The target was Tubby C 2 from Staphylococcaceae.

Target sequence: MRHYYWELDKRHNKRNVYITDEADNRIGEVKLSNEAGFDEKNSYTFTFKDNDTYFLGLKKRRFKDMNVARYRMIFRGEKFKLRERKIHNIMNFRVDGIINETLYVFKENATGVVEMIKNNTIIGRITDDEIVLNDNAERYEISVLIMMYFMFKLYKREDIPLKKYL

Starting nanobody binder (both chains numbered sequentially, without an antibody scheme): EVQLVESGGGLVQPGGSLRLSCAASGFTFDDYSMAWFRQAPGKEREFVAESVRGDEANYGASVVGRFTMSRDDSKNTVYLQMNSLRAEDTAVYYCAALDWDDDDPNKDYWGQGTLVTVSS

Structure prediction before any mutation:
């Protein structure tokens, strides 16, 4: 298991949200992203140190009162769909999607922790304090878990202290 | 050719019920959000209900608790059961297959509508 942490940088005229590894090395940065067709306050990029960039955005509603959240993951010129699931008798956050022909599920567990599930196997989790992933997690898997946490917080209608820095 | 054909509209008294049907041909529901919309004279088109495969239906605030959307995939048909009807439910009701993937209005399909009149 690899552990990653949130790091806030409050420099003059800048606000940044970084992700660090266990050795306190920055691996990348979260930013808000303004793309056509997406909610500008709830769409993000994660950029690794070598400028490899991953996008996760909340699609704008097509019609008033249509409330099923739809998301798009974009990297290397490819687009992948994810959406909120509304399953009978389940009131917890759940988002499903296929990325690179693989099924991913992001769901809140009984303790309020968001789990990332790959083909029915938990491969990671994320909280306010830490981000945990399998040792062999791919860059897009790291990126989507980090950015999906902001979508989870939106679903919960919770203020995100980290979002102040975006 | 894709077709959506609504039926079941008519005149009904307040408090009554109607069941609308929408038969689809020329595609399968796999890649679409199937939905009901309505439009009253002089008003904008209003979302009524949505069915996405595998999920519970989602409803507009003005109809939740009174209307129930369902689907029969073997018949390629969606239904709208309308109960406790009110005068303000008077509208032309449209069935739609909305492109969920690309948000391209040119990939959406709309039926021609069925009139529901709620009047004493």
């Amino acid at each position: 298991m690899r552990h990653y942490y949130w790091e806030l940088d409050k420099r003059h005229n800048k606000r940044n949200v970084y992700i660090t590894d266990e050795a306190d090395n920055r691996i990348g940065e979260v930013k808000l992203s303004n793309e056509a067709g997406f909610d500008e306050k709830n769409s993000y990029t994660f950029t690794f140190k070598d400028n490899d960039t991953y996008f996760l955005g909340l699609k704008k509603r097509r019609f008033k009162d249509m409330n099923v959240a739809r998301y798009r993951m974009i990297f290397r010129g490819e687009k992948f769909k994810l959406r909120e699931r509304k399953i009978h008798n389940i009131m917890n956050f759940r988002v499903d999607g296929i990325i690179n022909e693989t099924l991913y599920v992001f769901k809140e567990n009984a303790t309020g922790v968001v789990e990332m599930i790959k083909n029915n196997t938990i491969i990671g989790r994320i909280t306010d304090d830490e981000i945990v992933l399998n040792d062999n997690a791919e860059r897009y898997e790291i990126s989507v878990l980090i950015m999906m946490y902001f979508m989870f917080k939106l679903y919960k209608r919770e203020d995100i202290p980290l979002k102040k820095y975006l | 050719e894709v077709q959506l054909v609504e039926s079941g509209g008519g005149l009904v008294q307040p408090g009554g019920s109607l069941r609308l049907s929408c038969a689809a041909s020329g595609f399968t529901f796999d890649d679409y959000s199937m939905a009901w919309f309505r439009q009253a004279p002089g008003k904008e088109r209003e979302f009524v209900a949505e069915s996405v495969r595998g999920d519970e239906a989602n409803y507009g605030a003005s109809v939740v608790g009174r209307f129930t959307m369902s689907r029969d995939d073997s018949k390629n048909t969606v239904y709208l059961q309308m109960n406790s009807l009110r005068a303000e439910d008077t509208a032309v009701y449209y069935c739609a297959a909305l492109d969920w993937d690309d948000d391209d209005p040119n990939k959406d399909y709309w039926g021609q509508g069925t009139l529901v009149t709620v009047s004493s």

All structures and outcomes below were computed, and none was measured.

In round 1, V52I and D108Y were made, and binding was predicted to be better than at the start. In CDR2, Ile52 kept valine's contact with target Arg83 and also reached Val68. In CDR3, Tyr108 gave up aspartate's salt bridge to target Arg62 and lay against Arg62 and Phe63. Added nonpolar contact may have outweighed the lost charge pair, although neither replacement was tested alone. Both were carried forward.

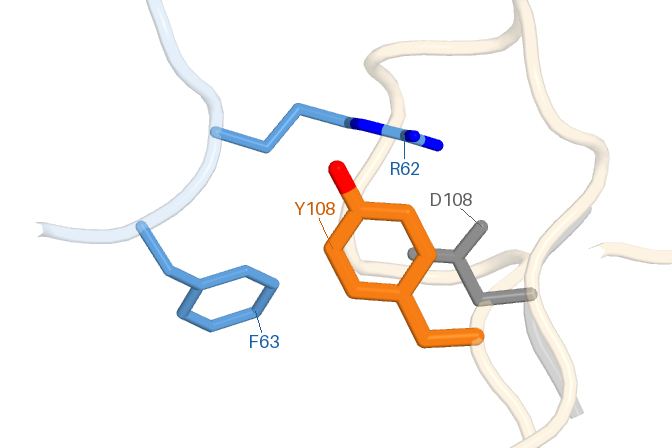
D108Y with target Arg62 and Phe63, showing the old side chain in gray, the new in orange and target residues in blue. Each close-up shows one of several predicted models, with close polar atoms joined by dashes; the text counts only contacts that most of the models share.

In round 2, the D99N, D102E and N106D variant outperformed the running best in predicted binding. Within CDR3, a backbone hydrogen bond to target Arg62 was lost at position 99 and gained at position 102, while position 106 had no lasting target contact before or after. This exchange did not explain the gain. All three replacements were kept.

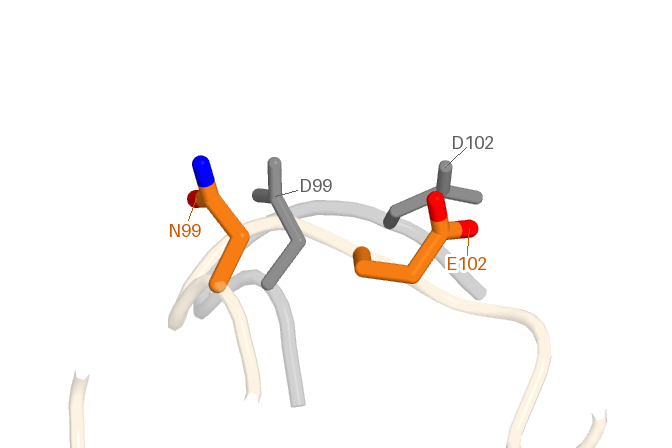
D102E and D99N, with no target residue close enough to be drawn.

When I52W and N58T were introduced into CDR2 in round 3, the modelled complex was tighter. Trp52 still rested on target Arg83 but no longer on Val68, and Thr58 touched Val68 and Lys86 as asparagine had. Elsewhere, binder Asp31 and Glu50 gained salt bridges to target Lys81 and Arg62, respectively, and Leu98 met Arg62. Binder Trp100 and Asp101 lost backbone hydrogen bonds, and Asp101 left target Lys81. The benefit may therefore have been indirect, through better charge pairing. This variant became the running best.

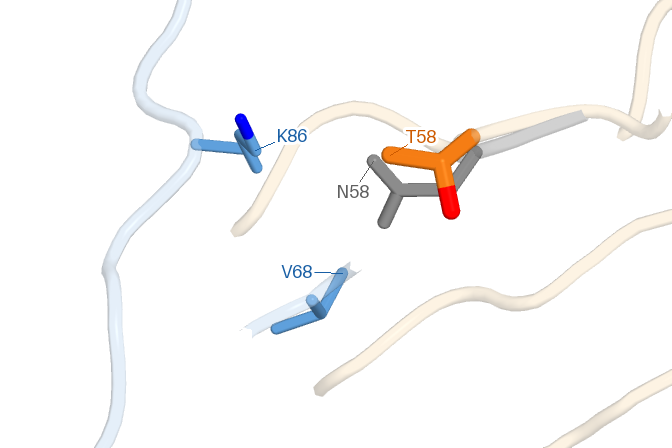
N58T with target Val68 and Lys86.

With G54I and E56D in round 4, the binder's predicted hold loosened sharply. Gly54 had only grazed target Arg85, and Ile54 found no stable partner. Glu56 had hydrogen-bonded to target His88 and paired backbone to backbone with Lys86, whereas the shorter Asp56 formed a salt bridge with Arg85. The binder shifted, and its Asp55 lost the bridges to Arg83 and Arg85. Reduced reach or the loss of a flexible glycine may have unsettled CDR2. Neither replacement was kept.

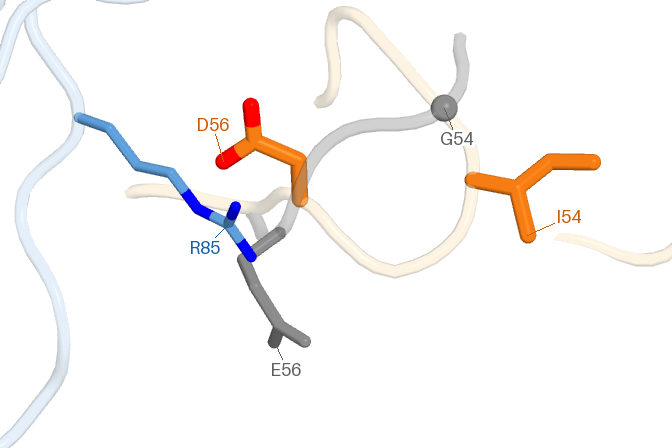
E56D and G54I with target Arg85, the old binder laid onto the new pose.

In round 5, D55Y and T58P were made, and binding was expected to be much poorer. The variant could not be placed reliably, so its contacts were unknown. Binder Asp55 had formed salt bridges with target Arg83 and Arg85 and a hydrogen bond to the Lys86 backbone. Tyrosine lacked the charge for those bridges, and proline may have distorted the backbone where Thr58 had met target Val68 and Lys86. The running best stood.

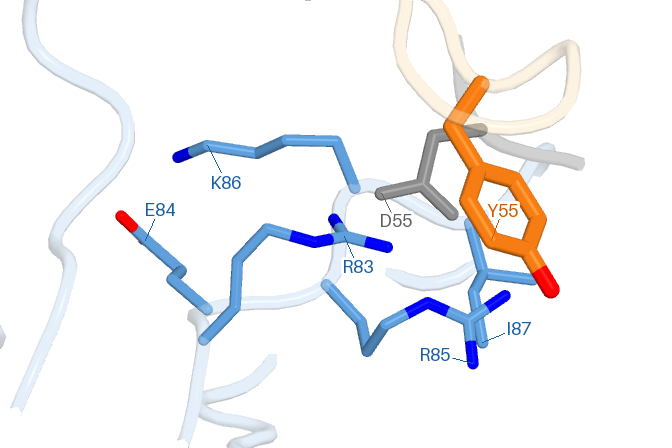
D55Y laid onto the earlier pose, beside target Arg83, Arg85 and Lys86.

In round 6, the D55G and Y59R variant fell far below the running best in predicted binding. No dependable binding mode emerged. Glycine removed the carboxylate that had paired with target Arg83 and Arg85. Binder Tyr59 had only brushed target Asp65, making the change at 55 the likelier, though unproven, cause. Both were discarded.

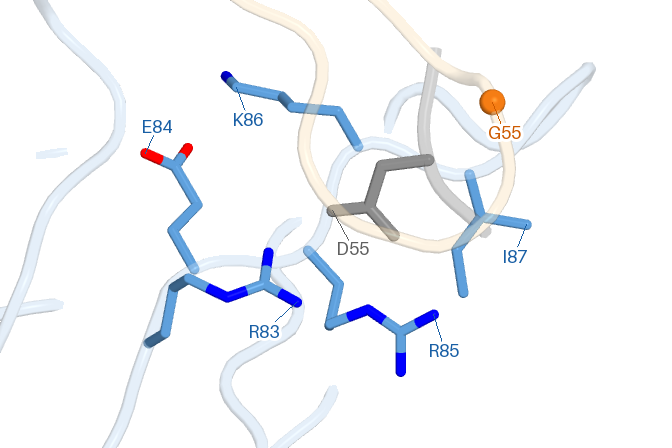
D55G laid onto the earlier pose, near target Arg83, Arg85 and Lys86.

When R53T and D103Q were introduced in round 7, the computed complex was much weaker. Position 53 in CDR2 made only marginal contact before and after. In CDR3, Asp103 had formed salt bridges with target Lys59 and Arg70, but neutral Gln103 merely skimmed Lys59 and Arg72. Binder Glu50 also lost its bridge to Arg62. New hydrogen bonds from binder Glu56 and Thr58 apparently did not compensate, and the variant was dropped.

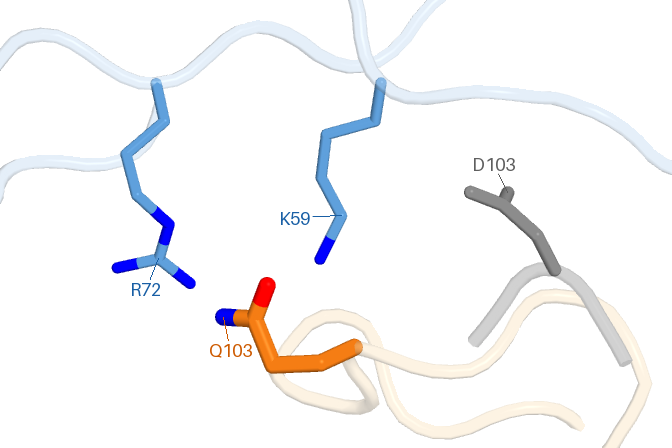
D103Q with target Lys59 and Arg72, the old binder laid onto the new pose.

With D31Y and W100L in round 8, the modelled hold on the target slackened greatly. In CDR1, Tyr31 lost aspartate's salt bridge to target Lys81 and gained nothing lasting. In CDR3, Trp100 had lain against target Lys59, Arg70, Tyr71, Arg72 and Lys81, with a backbone hydrogen bond to Arg70, whereas Leu100 touched only Arg83. A broad indole ring suits the long stems and cationic tips of arginine and lysine, and leucine probably could not cover this mostly strand-borne patch. The running best was retained.

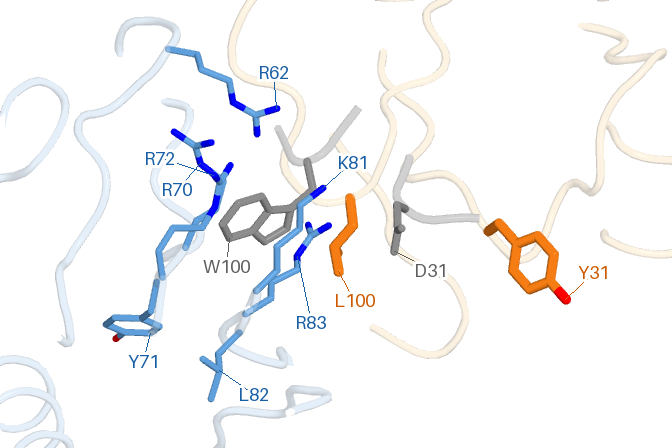
W100L and D31Y with target residues including Arg70, Tyr71, Arg72, Lys81 and Arg83.

In round 9, D31W, E50P and Y59H were made, and binding was predicted to be far poorer. The variant's position on the target was uncertain. It lacked the binder carboxylates that had paired with target Lys81 and Arg62, and proline at the start of CDR2 may also have strained the fold. Binder Tyr59 had little contact to lose. None of these replacements was adopted.

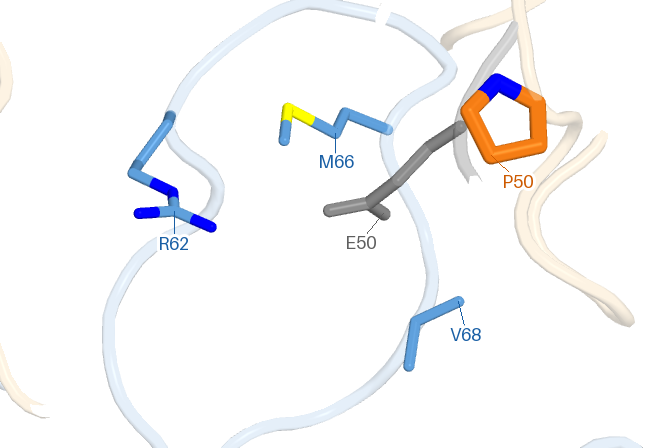
E50P laid onto the earlier pose, with target Arg62, Met66 and Val68.

In round 10, the D31N, N99K and D103F variant badly underperformed the running best in predicted binding. It yielded no trustworthy placement. Asn31 and Phe103 could not sustain the salt bridges to target Lys81, Lys59 and Arg70. Lys99 added positive charge where asparagine had made a backbone hydrogen bond to target Arg62. Each change plausibly worsened the match to this basic surface, and all were rejected.

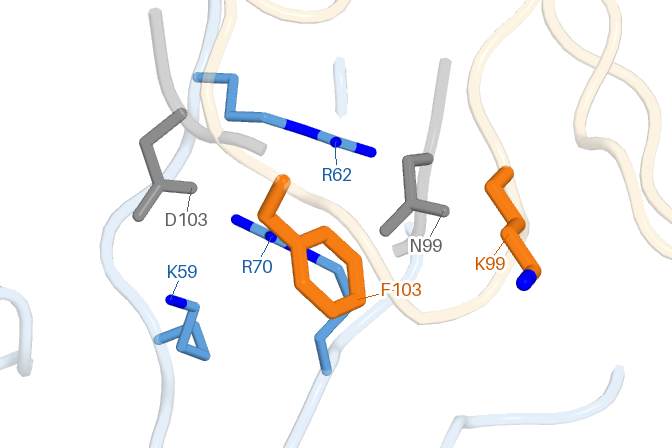
D103F and N99K laid onto the earlier pose, with target Lys59, Arg62 and Arg70.

When E50D and L98H were introduced in round 11, the predicted complex was considerably weaker. Asp50 kept its charge but lost the bridge to target Arg62, perhaps for lack of reach, and only grazed Met66, Asn67 and Val68. In CDR3, Leu98 had nestled against target Arg62 and Met66, while the more polar His98 hydrogen-bonded to Arg70 instead. The binder moved, and its Asp31 and Glu56 lost their bonds to target Lys81 and His88. The running best was unchanged.

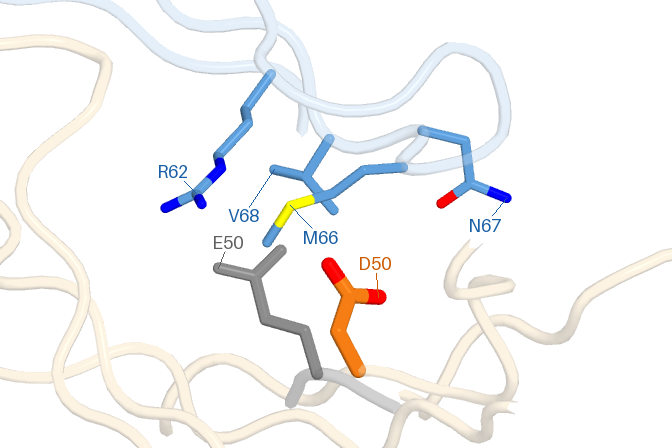
E50D with target Arg62, Met66, Asn67 and Val68.

With D55Q and Y59K in round 12, the binder's computed hold loosened markedly. Gln55 still leaned on target Arg85 but made neither the salt bridges nor the hydrogen bond of aspartate, and the binder's new Lys59 had no consistent contact. Neighboring Glu56 lost its backbone pairing with target Lys86, suggesting that Asp55 had helped to seat this part of CDR2. Neither replacement was retained.

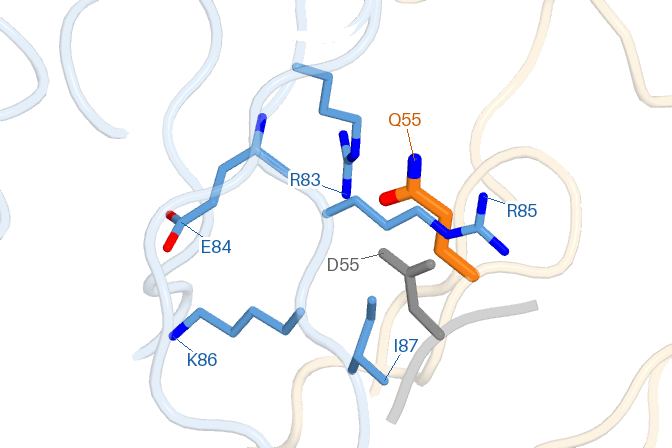
D55Q with target Arg83, Arg85 and Lys86.

In round 13, G54N and D55N were made, and binding was expected to be much poorer. No credible arrangement was found. Asparagine is close to aspartate in shape but uncharged, so this result, like the earlier ones at binder position 55, suggested that target Arg83 and Arg85 called for an acid. Losing the flexible Gly54 may also have contributed. The pair was set aside.

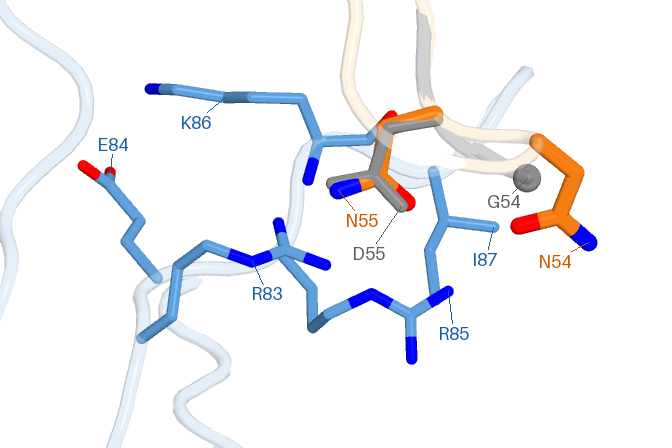
D55N and G54N laid onto the earlier pose, near target Arg83, Arg85 and Lys86.

In round 14, the W52E, R53E and W100T variant trailed the running best by a wide margin in predicted binding. Its placement was unresolved. It lacked the rings that had covered target Arg83 and the patch around Arg70, while binder Arg53 had scarcely reached the target. Extra negative charge apparently could not substitute for that contact area, and the variant was not kept.

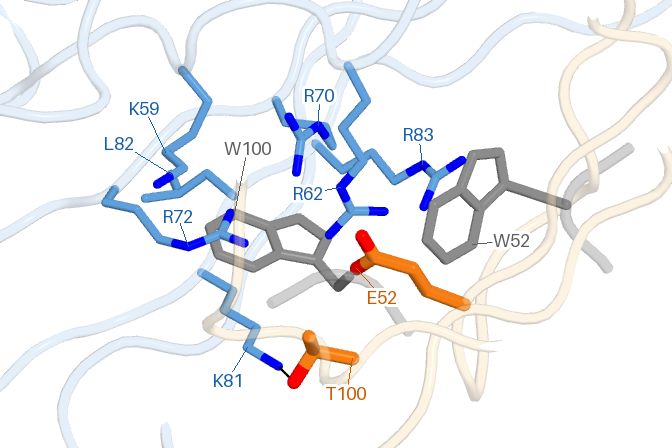
W100T and W52E with target residues including Arg70, Arg72, Lys81 and Arg83.

When T58I and Y108R were introduced in round 15, the modelled complex was far weaker. No reliable structure of it was obtained. Binder Arg108 replaced an aromatic contact with target Phe63 by a positive charge, possibly repelled by nearby Arg62. Ile58 was bulkier and less polar than the threonine against target Val68 and Lys86, but its share was unclear. Both were abandoned.

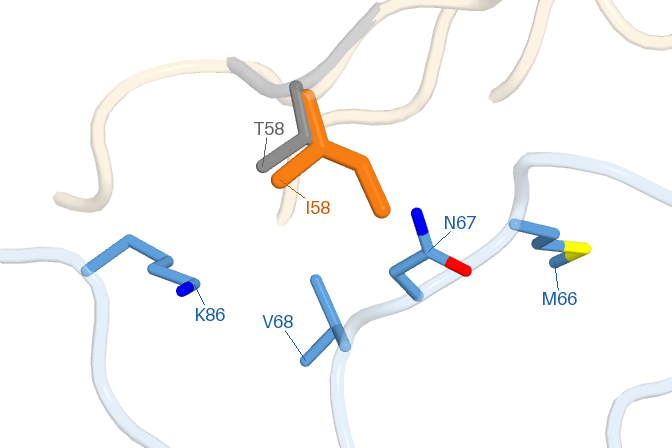
T58I laid onto the earlier pose, with target Val68 and Lys86 among the residues drawn.

With W52V, E56P and W100F in round 16, the predicted hold loosened substantially. The binder had no well-defined position. Valine had been accommodated at 52 in the starting design, which pointed to the other replacements. Pro56 lacked both the backbone NH and the carboxylate available for bonding to target Lys86 and His88, and Phe100 offered a smaller ring to the Arg70 patch. None was carried forward.

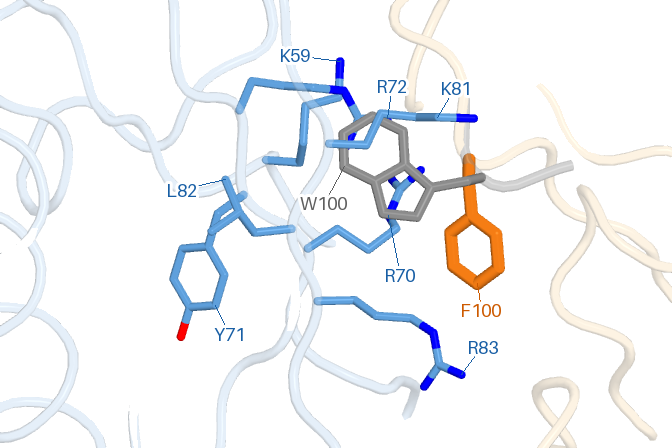
W100F with target residues including Lys59, Arg70, Tyr71, Arg72 and Lys81.

In round 17, E50K and D103K were made, and binding was predicted to be far poorer. The variant could not be positioned with confidence. Both replacements reversed a binder charge that had paired with the target, at Arg62 and at Lys59 and Arg70, probably turning attraction into repulsion. The running best stood.

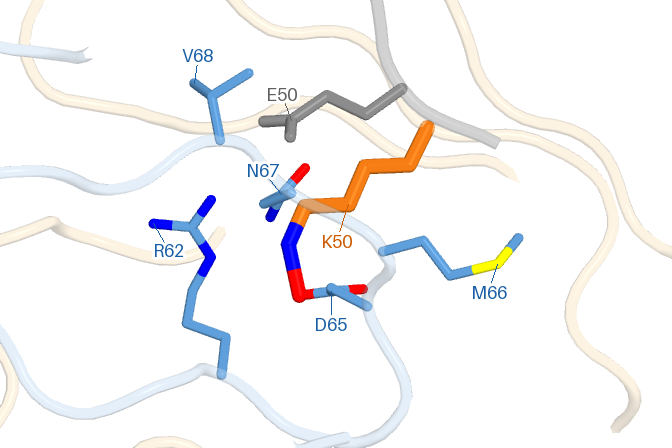
E50K laid onto the earlier pose, with target residues including Arg62 and Met66.

The best design overall came from round 3 and carried V52W, N58T, D99N, D102E, N106D and D108Y relative to the start. It had a confidently modelled interface and was predicted to bind far better than the starting design.

Final sequence: EVQLVESGGGLVQPGGSLRLSCAASGFTFDDYSMAWFRQAPGKEREFVAESWRGDEATYGASVVGRFTMSRDDSKNTVYLQMNSLRAEDTAVYYCAALNWDEDDPDKYYWGQGTLVTVSS

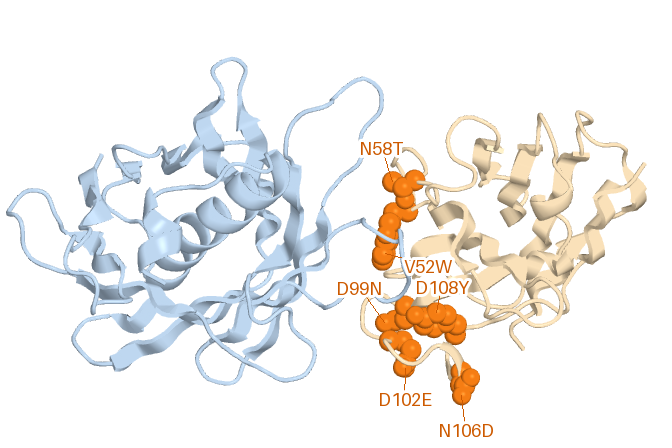
The whole final complex, with the target in pale blue, the binder in pale orange and side chains that differ from the start as orange spheres.

The predictions favored a binder that met this basic surface with well-placed acids: Asp55 for target Arg83 and Arg85, Asp103 for Lys59 and Arg70, Glu50 for Arg62, Asp31 for Lys81 and, untested by replacement, Asp101 for Arg72. Binder Glu56 secured the target loop at Lys86 and His88, with Thr58 alongside. They also favored a broad aromatic ring at 100 over the patch around target Arg70, with Trp52 on Arg83. The target's nonpolar Phe63 and Met66 were covered by binder Tyr108, Pro105, Leu98 and the framework residues Phe37 and Phe47.

The predictions argued against neutralizing or reversing the acids at 31, 50, 55 and 103, shortening Glu50 or Glu56, shrinking Trp100, replacing Gly54, putting proline in CDR2 or adding positive charge. Because every round combined replacements, these preferences remained inferences, best supported where different variants agreed, as at Asp55, Trp100 and Asp103.